# Side-chain substitutions in a minibinder against a DUF3578 domain-containing protein

The binder covers a surface formed by the target's N-terminal helix, the loop that follows it, and a loop and helix start much later in the chain. The target is a DUF3578 domain-containing protein from Bacteroidota, possibly one domain of it, and the binder is a 76-residue miniprotein. All structures and binding effects here are computed, not measured, and may be mistaken.

Target sequence: MKEDIKVILPAFFAQTETDSLATSHYPRFYSGLNLKAGFGQGRVARIAWIAFLGKDQKVTNGIFPVFYFFKQEHKLILAYGISEQEKPNKNWNVPPGTKTIMQYFRQFGKVPHTYGLSYVYEVYNTNLDLNYNEIESDLDKLIAYYKKIMQPK

Starting binder sequence: HHDDDDDDDGSDESEDNSFFRLLLAFLRAEDNPAARRRIASQMTPKQRFRALIIALRAQRSEARSRARRRRARRHQ

The two are predicted to dock like this:
Amino acid sequence: MKEDIKVILPAFFAQTETDSLATSHYPRFYSGLNLKAGFGQGRVARIAWIAFLGKDQKVTNGIFPVFYFFKQEHKLILAYGISEQEKPNKNWNVPPGTKTIMQYFRQFGKVPHTYGLSYVYEVYNTNLDLNYNEIESDLDKLIAYYKKIMQPK
Amino acid sequence: HHDDDDDDDGSDESEDNSFFRLLLAFLRAEDNPAARRRIASQMTPKQRFRALIIALRAQRSEARSRARRRRARRHQ
Repeated sequence: MKEDIKVILPAFFAQTETDSLATSHYPRFYSGLNLKAGFGQGRVARIAWIAFLGKDQKVTNGIFPVFYFFKQEHKLILAYGISEQEKPNKNWNVPPGTKTIMQYFRQFGKVPHTYGLSYVYEVYNTNLDLNYNEIESDLDKLIAYYKKIMQPK
Repeated sequence: HHDDDDDDDGSDESEDNSFFRLLLAFLRAEDNPAARRRIASQMTPKQRFRALIIALRAQRSEARSRARRRRARRHQ
């Protein structure tokens, strides 16, 4: 079955309303990338996420397209993901003027709880009905760019 | 953070894990009422109501997107 953001994201949002940390029900792959979801370790995380990992990339060490759900701020952020725990050996070449998540929240006088190192690709307001076709298009564009970066040259 | 999440709460048979598996299947069965009925029969009434609301919101978003594309084409 083809994996679809219109299936994955609604299920992900529904799970953020629970204490469940389980992730085995999510598909293992999306567009040839390893899909992983995170809801916390031992207790519920403040910021749940879905990452799309290229070869040899890990959420703890790597770069990856990622959705970060800032539930308290009602923002879903599609990001140029950069691991926080260990410094990756690859870098995004983001367009000039691209804001980090830290910079994005600071323009509203706020500081993100974590993931401030990653760069914003697009932000969606979860208080509104989301345009899942638009989100899927944005994700697929970011994945195409990611695959280009991850190619050896 | 979370390469290790595959080990976290690995029971697929907990009530919550079973629901999310069924919910994903329910959402994948878009435009297949027979399949949705079979999947819903494995849910509690509360779970069925939740699944329906989630599916309707996803459909509403999709319909709004199609309407915007039609308006854009009409103005070209």

Binder helices 1 and 3 face this surface. Every substitution is in the binder, and each mutant is compared with its parent, the best design up to that point.

## 1. L27->F + R60->Q

L27->F + R60->Q is predicted to destabilize the complex severely, and no reliable pose emerges. In the parent, L27 on helix 1 rests against target V7, and R60 on helix 3 forms a salt bridge with target D129. Phenylalanine may be too bulky and glutamine lacks the charge, so either could be responsible.

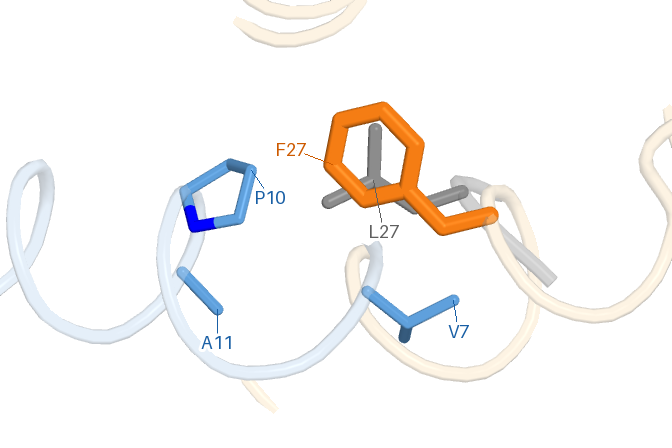
L27->F near target V7, P10 and A11, with the old side chain gray, the new one orange and target residues blue. Throughout, dashed lines are the polar contacts of just the one model drawn; a bond that most other predictions lack is treated as absent in the text.

## 2. H2->M + N17->M

H2->M + N17->M is predicted to be harmless. H2, in the N-terminal tail, has no lasting contact, whereas M2 lies against target W49, V59, F64, Y68 and Y115. On helix 1, M17 packs against target A22, which N17 only grazes, and binder D3 now meets target Q41. These additions bring no evident benefit, and the parent is retained.

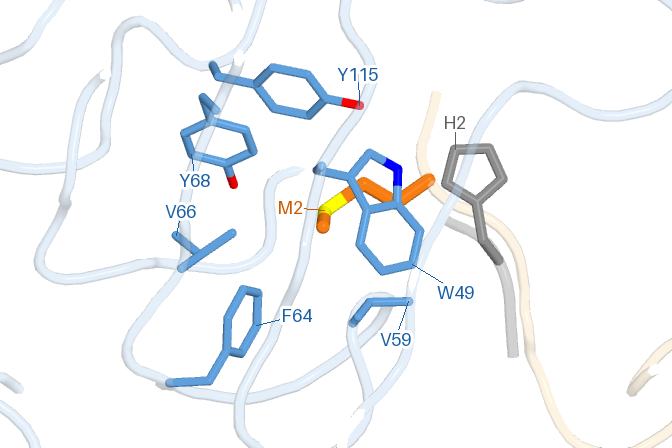
H2->M near target W49, V59, F64, Y68 and Y115, with the old binder laid onto the new pose.

## 3. D3->W + D5->M

D3->W + D5->M is computed to be neutral. The pose shifts, W3 finds no steady partner, and the previously free position 5 reaches the largely aromatic target patch that M2 occupies in mutant 2. Perhaps the cost of ordering a flexible tail offsets the gain from burying methionine.

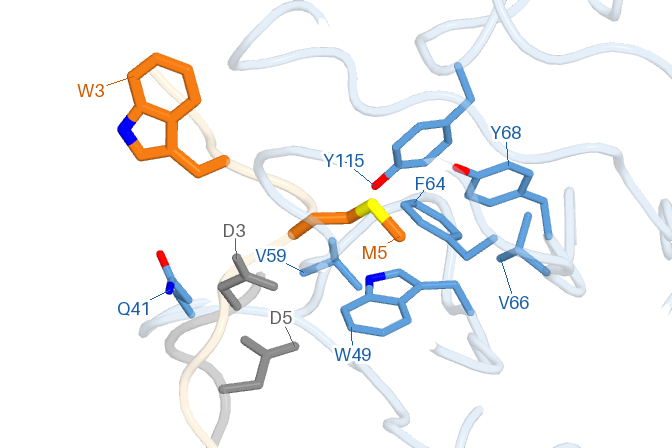
D3->W + D5->M with target Q41, W49, V59, F64, Y68 and Y115, the old binder laid onto the new pose.

## 4. N17->V + R28->I

N17->V + R28->I is computed to be highly unfavorable, and the binder cannot be placed with confidence. R28 on helix 1 pairs with target E3 and leans on target V7, and isoleucine cannot keep that salt bridge. Since position 17 tolerates methionine, R28->I is the likelier cause, although β-branched valine could also weaken the helix.

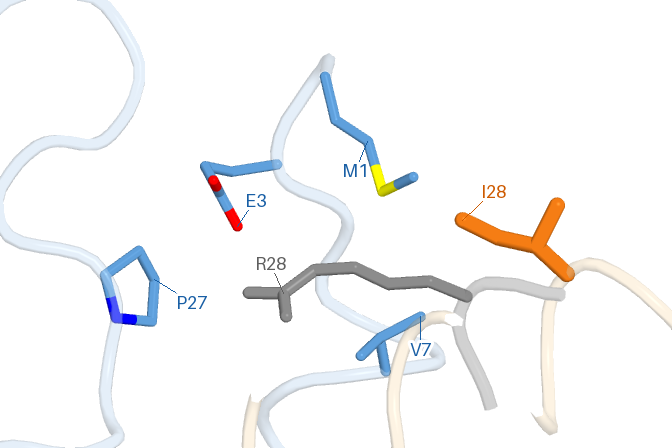
R28->I near target M1, E3, V7 and P27, with the mutant laid onto the parent's pose.

## 5. L27->F + R68->K

L27->F + R68->K is predicted to be very harmful, again yielding no dependable pose. R68 on helix 3 only brushes target N131, and lysine preserves its charge. Suspicion therefore falls on the substitution shared with mutant 1, which puts a rigid ring where leucine meets target V7.

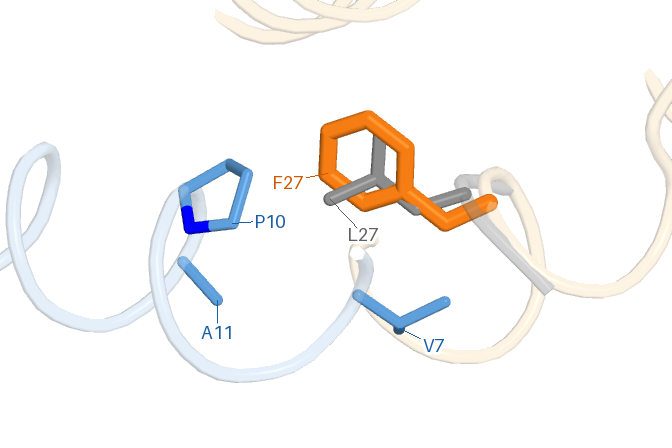
L27->F beside target V7, P10 and A11.

## 6. R21->S + L27->P

R21->S + L27->P is predicted to destabilize the complex, and its pose is uncertain. R21 on helix 1 has only a marginal contact with target H25. Proline removes leucine's packing against target V7 along with a backbone hydrogen-bond donor, so a distorted helix 1 is a plausible explanation.

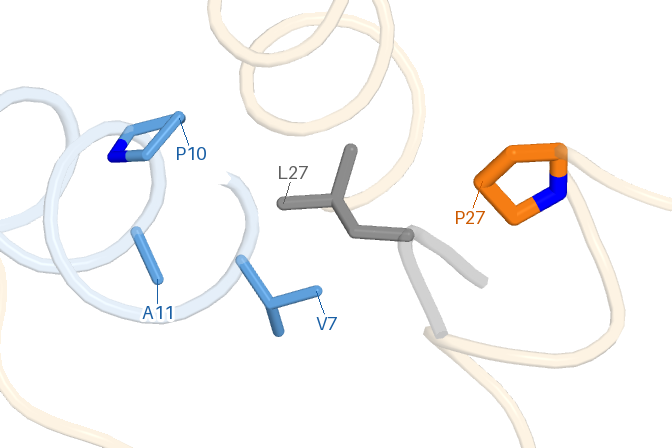
L27->P near target V7, P10 and A11, with the mutant laid onto the parent's pose.

## 7. H1->N + D3->S

H1->N + D3->S is computed to make no appreciable difference. The pose shifts and D3's faint contact with target K58 disappears, while neither new tail residue engages the target. The starting design remains the parent.

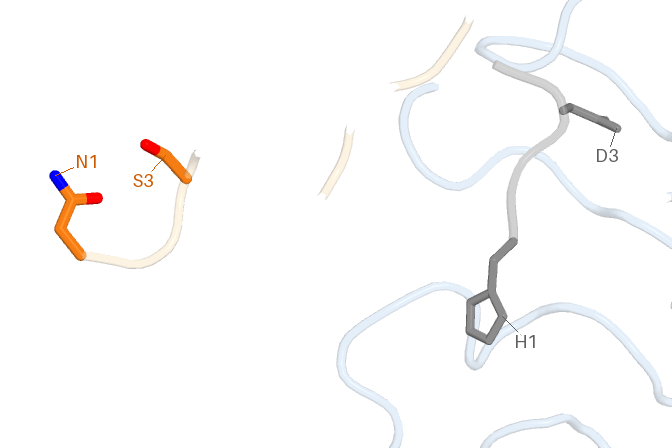
H1->N + D3->S, with the old binder laid onto the new pose and no target residue close enough to draw.

## 8. D3->G + S65->Q

D3->G + S65->Q is predicted to be harmless. S65 on helix 3 hydrogen-bonds to target N131, which the longer glutamine merely skims in a shifted pose, and G3 has no stable contact. That hydrogen bond thus appears dispensable.

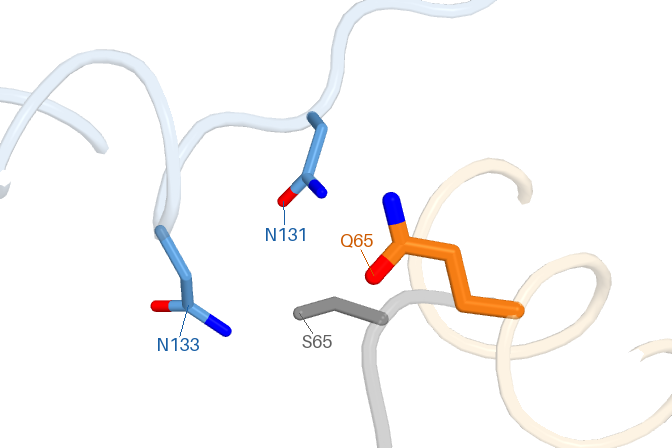
S65->Q beside target N131 and N133.

## 9. H1->N + F20->L

H1->N + F20->L is predicted to stabilize the complex greatly, and this mutant becomes the parent. On helix 1, L20 packs against target A14, Q15 and H25, just as F20 does, but the pose shifts and binder D16 gains contact with target T18. Position 1 stays unengaged, and H1->N is also part of neutral mutant 7. F20->L is therefore the probable source, with the smaller, more flexible leucine perhaps letting the helix seat better.

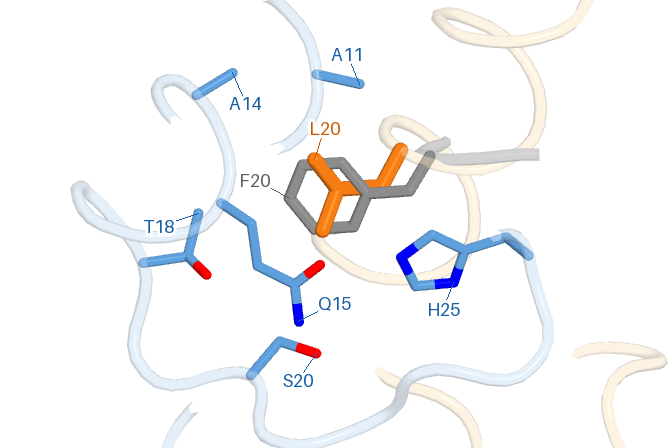
F20->L among target A11, A14, Q15, T18, S20 and H25.

## 10. D6->S + A58->V

D6->S + A58->V is predicted to be helpful, and both substitutions are carried forward. A58 on helix 3 scarcely reaches target K6 and Y132, whereas valine packs against both, plausibly filling a gap between the lysine's aliphatic stem and the tyrosine ring. Tail position 6 has no steady contact before or after, though an effect of removing its charge cannot be excluded.

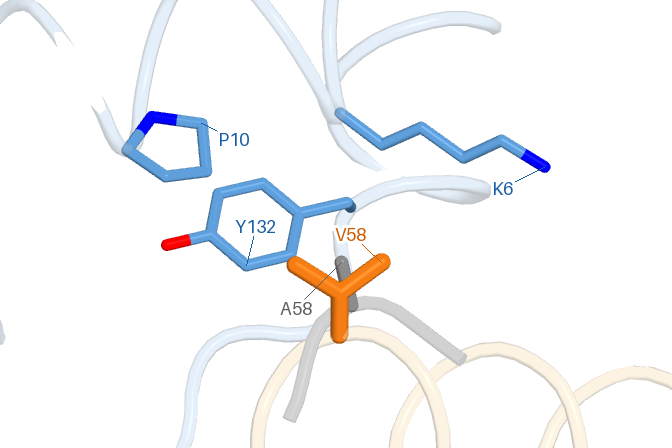
A58->V with target K6, P10 and Y132.

## 11. H2->D + S6->G

H2->D + S6->G is computed to be neither favorable nor unfavorable. Position 2 remains free and G6 only glances off target T23, consistent with a tail that contributes little. Mutant 10 stays the parent.

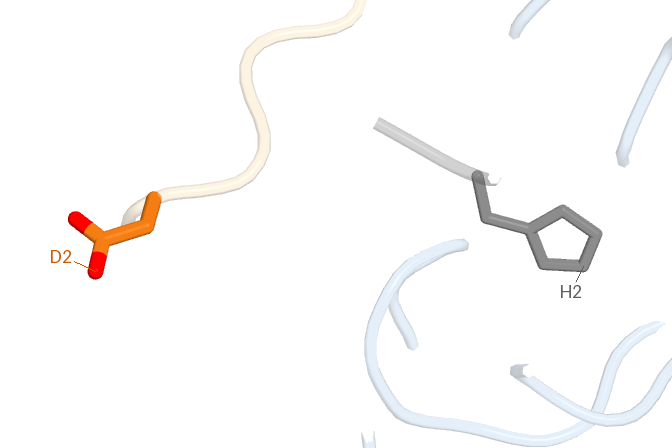
H2->D, with the old binder laid onto the new pose and no target residue within drawing range.

## 12. D9->N + S11->D

D9->N + S11->D is predicted to have no real effect. The pair moves a negative charge along the tail, between positions that form no persistent contact with the target in either design.

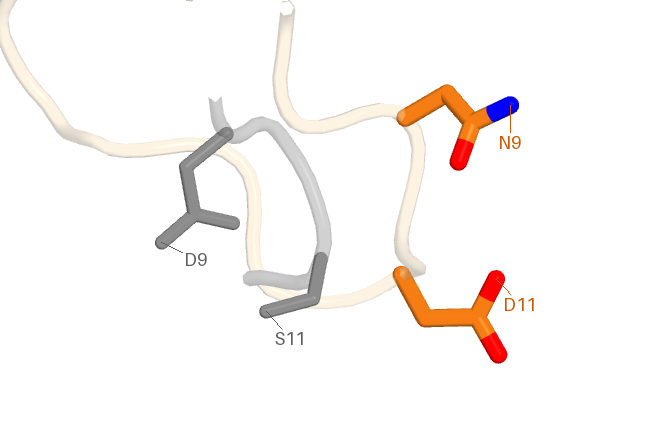
D9->N + S11->D, with the old binder laid onto the new pose and no target residue near enough to show.

## 13. L24->S + R64->H

L24->S + R64->H is computed to be unfavorable. L24 on helix 1 packs against target V7, A11 and H25, which the small, polar serine hardly reaches. The pose shifts, and binder L23 loses target A11 as well. R64 on helix 3 gives up only slight contacts with target D129 and L130, so lost hydrophobic packing is the more likely cause.

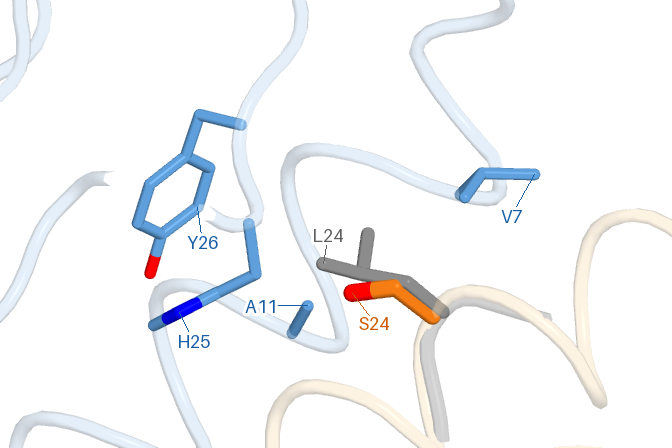
L24->S facing target V7, A11, H25 and Y26.

## 14. I54->M + R68->Y

I54->M + R68->Y is predicted to be harmful. On helix 3, methionine keeps I54's contact with target P10 and extends to target A14. R68, however, forms a salt bridge with target E134 in this parent, and tyrosine finds no partner. The lost charge pair may outweigh the added packing, or methionine may itself fit less well.

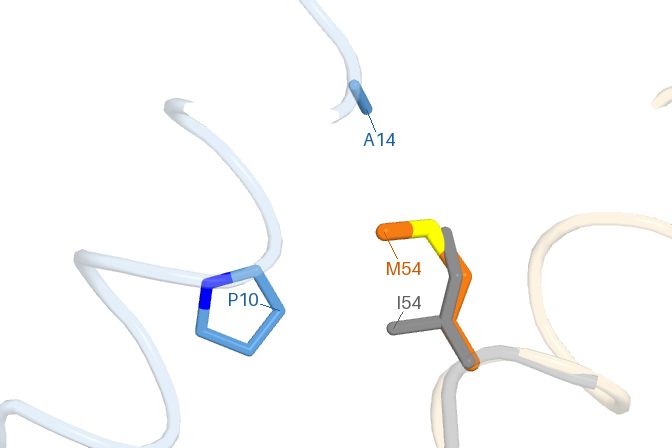
I54->M against target P10 and A14.

## 15. E62->Q + S65->T

E62->Q + S65->T is predicted to leave stability essentially unchanged. On helix 3, Q62 still packs against target K6 but forfeits the salt bridge. T65 keeps the hydrogen bond to target N131 and the packing on target N133, while losing the hydrogen bond to the latter. Both lost interactions seem expendable, possibly because water competes for them.

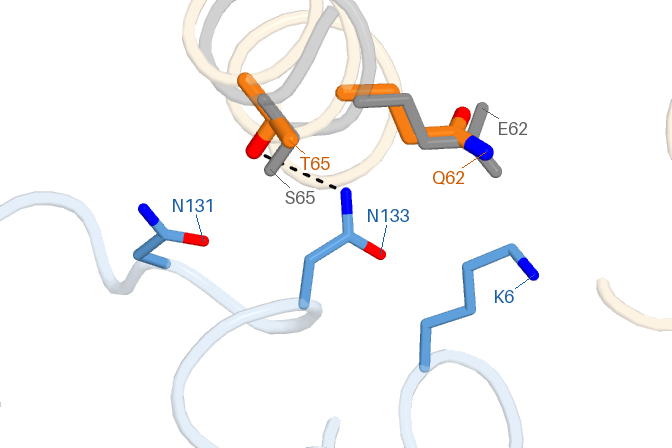
E62->Q + S65->T with target K6, N131 and N133.

## 16. L23->I + S61->Q

L23->I + S61->Q is predicted to destabilize the complex markedly, with no credible pose. L23 on helix 1 sits on target A11, and S61 on helix 3 hydrogen-bonds to the backbone of target Y132. Isoleucine branches closer to the backbone and glutamine is much longer than serine, so either might disrupt a close fit.

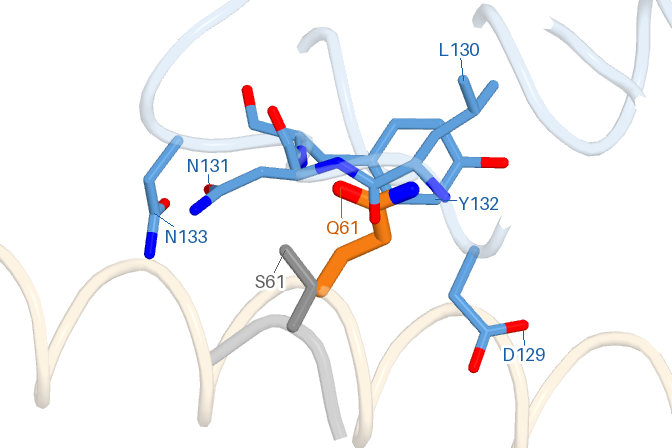
S61->Q near target D129, L130, N131, Y132 and N133, with the mutant laid onto the parent's pose.

## 17. L23->K + E30->G

L23->K + E30->G is computed to be strongly unfavorable, and the pose is unresolved. Lysine brings a charge to the nonpolar contact with target A11, while glycine removes the salt bridge between E30, in the loop after helix 1, and target K6. Either could contribute, although both mutants that replace L23 fare badly.

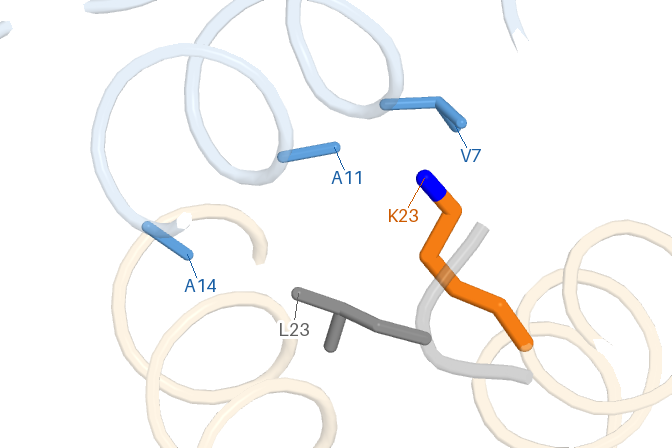
L23->K near target V7, A11 and A14, with the mutant laid onto the parent's pose.

## 18. L27->F + R69->H

L27->F + R69->H is predicted to be severely harmful. F27 packs against target P10 as well as V7, but the pose shifts. Binder E30 and V58 lose their interactions with target K6, and E30 approaches the like-charged target D4. Position 69 on helix 3 has no steady contact in either form, which suggests that the ring pushes the interface out of register.

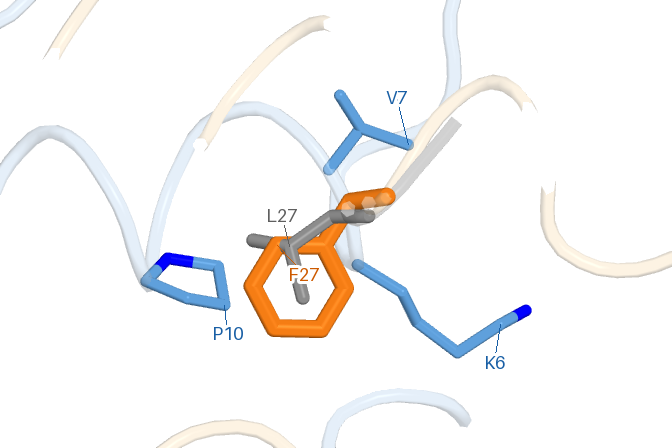
L27->F with target K6, V7 and P10.

## What the target favors

The best design is mutant 10, carrying H1->N + D6->S + F20->L + A58->V. Its interface is modelled with confidence, and it is predicted to form a far more stable complex than the starting design.

Final binder sequence: NHDDDSDDDGSDESEDNSFLRLLLAFLRAEDNPAARRRIASQMTPKQRFRALIIALRVQRSEARSRARRRRARRHQ

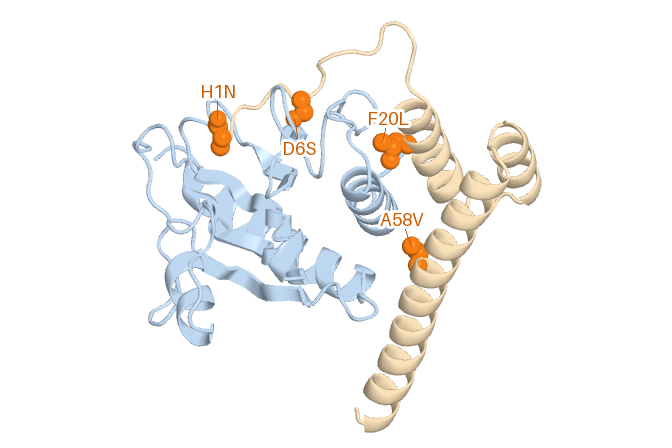
The final complex, with the target pale blue, the binder pale orange and side chains that differ from the start as orange spheres.

The predictions favor medium-sized aliphatic side chains along the target's N-terminal helix: leucine at binder position 20 against A14, Q15 and H25, at 23 against A11, at 24 against V7, A11 and H25, and at 27 against V7. Helix 3 adds I54 on target P10 and V58 against target K6 and Y132. Because every mutant pairs substitutions, these individual preferences are inferred.

Around this core, the predictions favor keeping binder R28, E30 and R68 opposite target E3, K6 and E134, and the small S61 at the backbone of target Y132. Binder positions 62 and 65 tolerate the polar alternatives tried, and hydrophobic residues in the tail bring no computed gain. The changes to avoid are an aromatic ring at 20 or 27, proline at 27, serine at 24, and probably isoleucine or lysine at 23. On this surface, fit appears to matter more than added contact.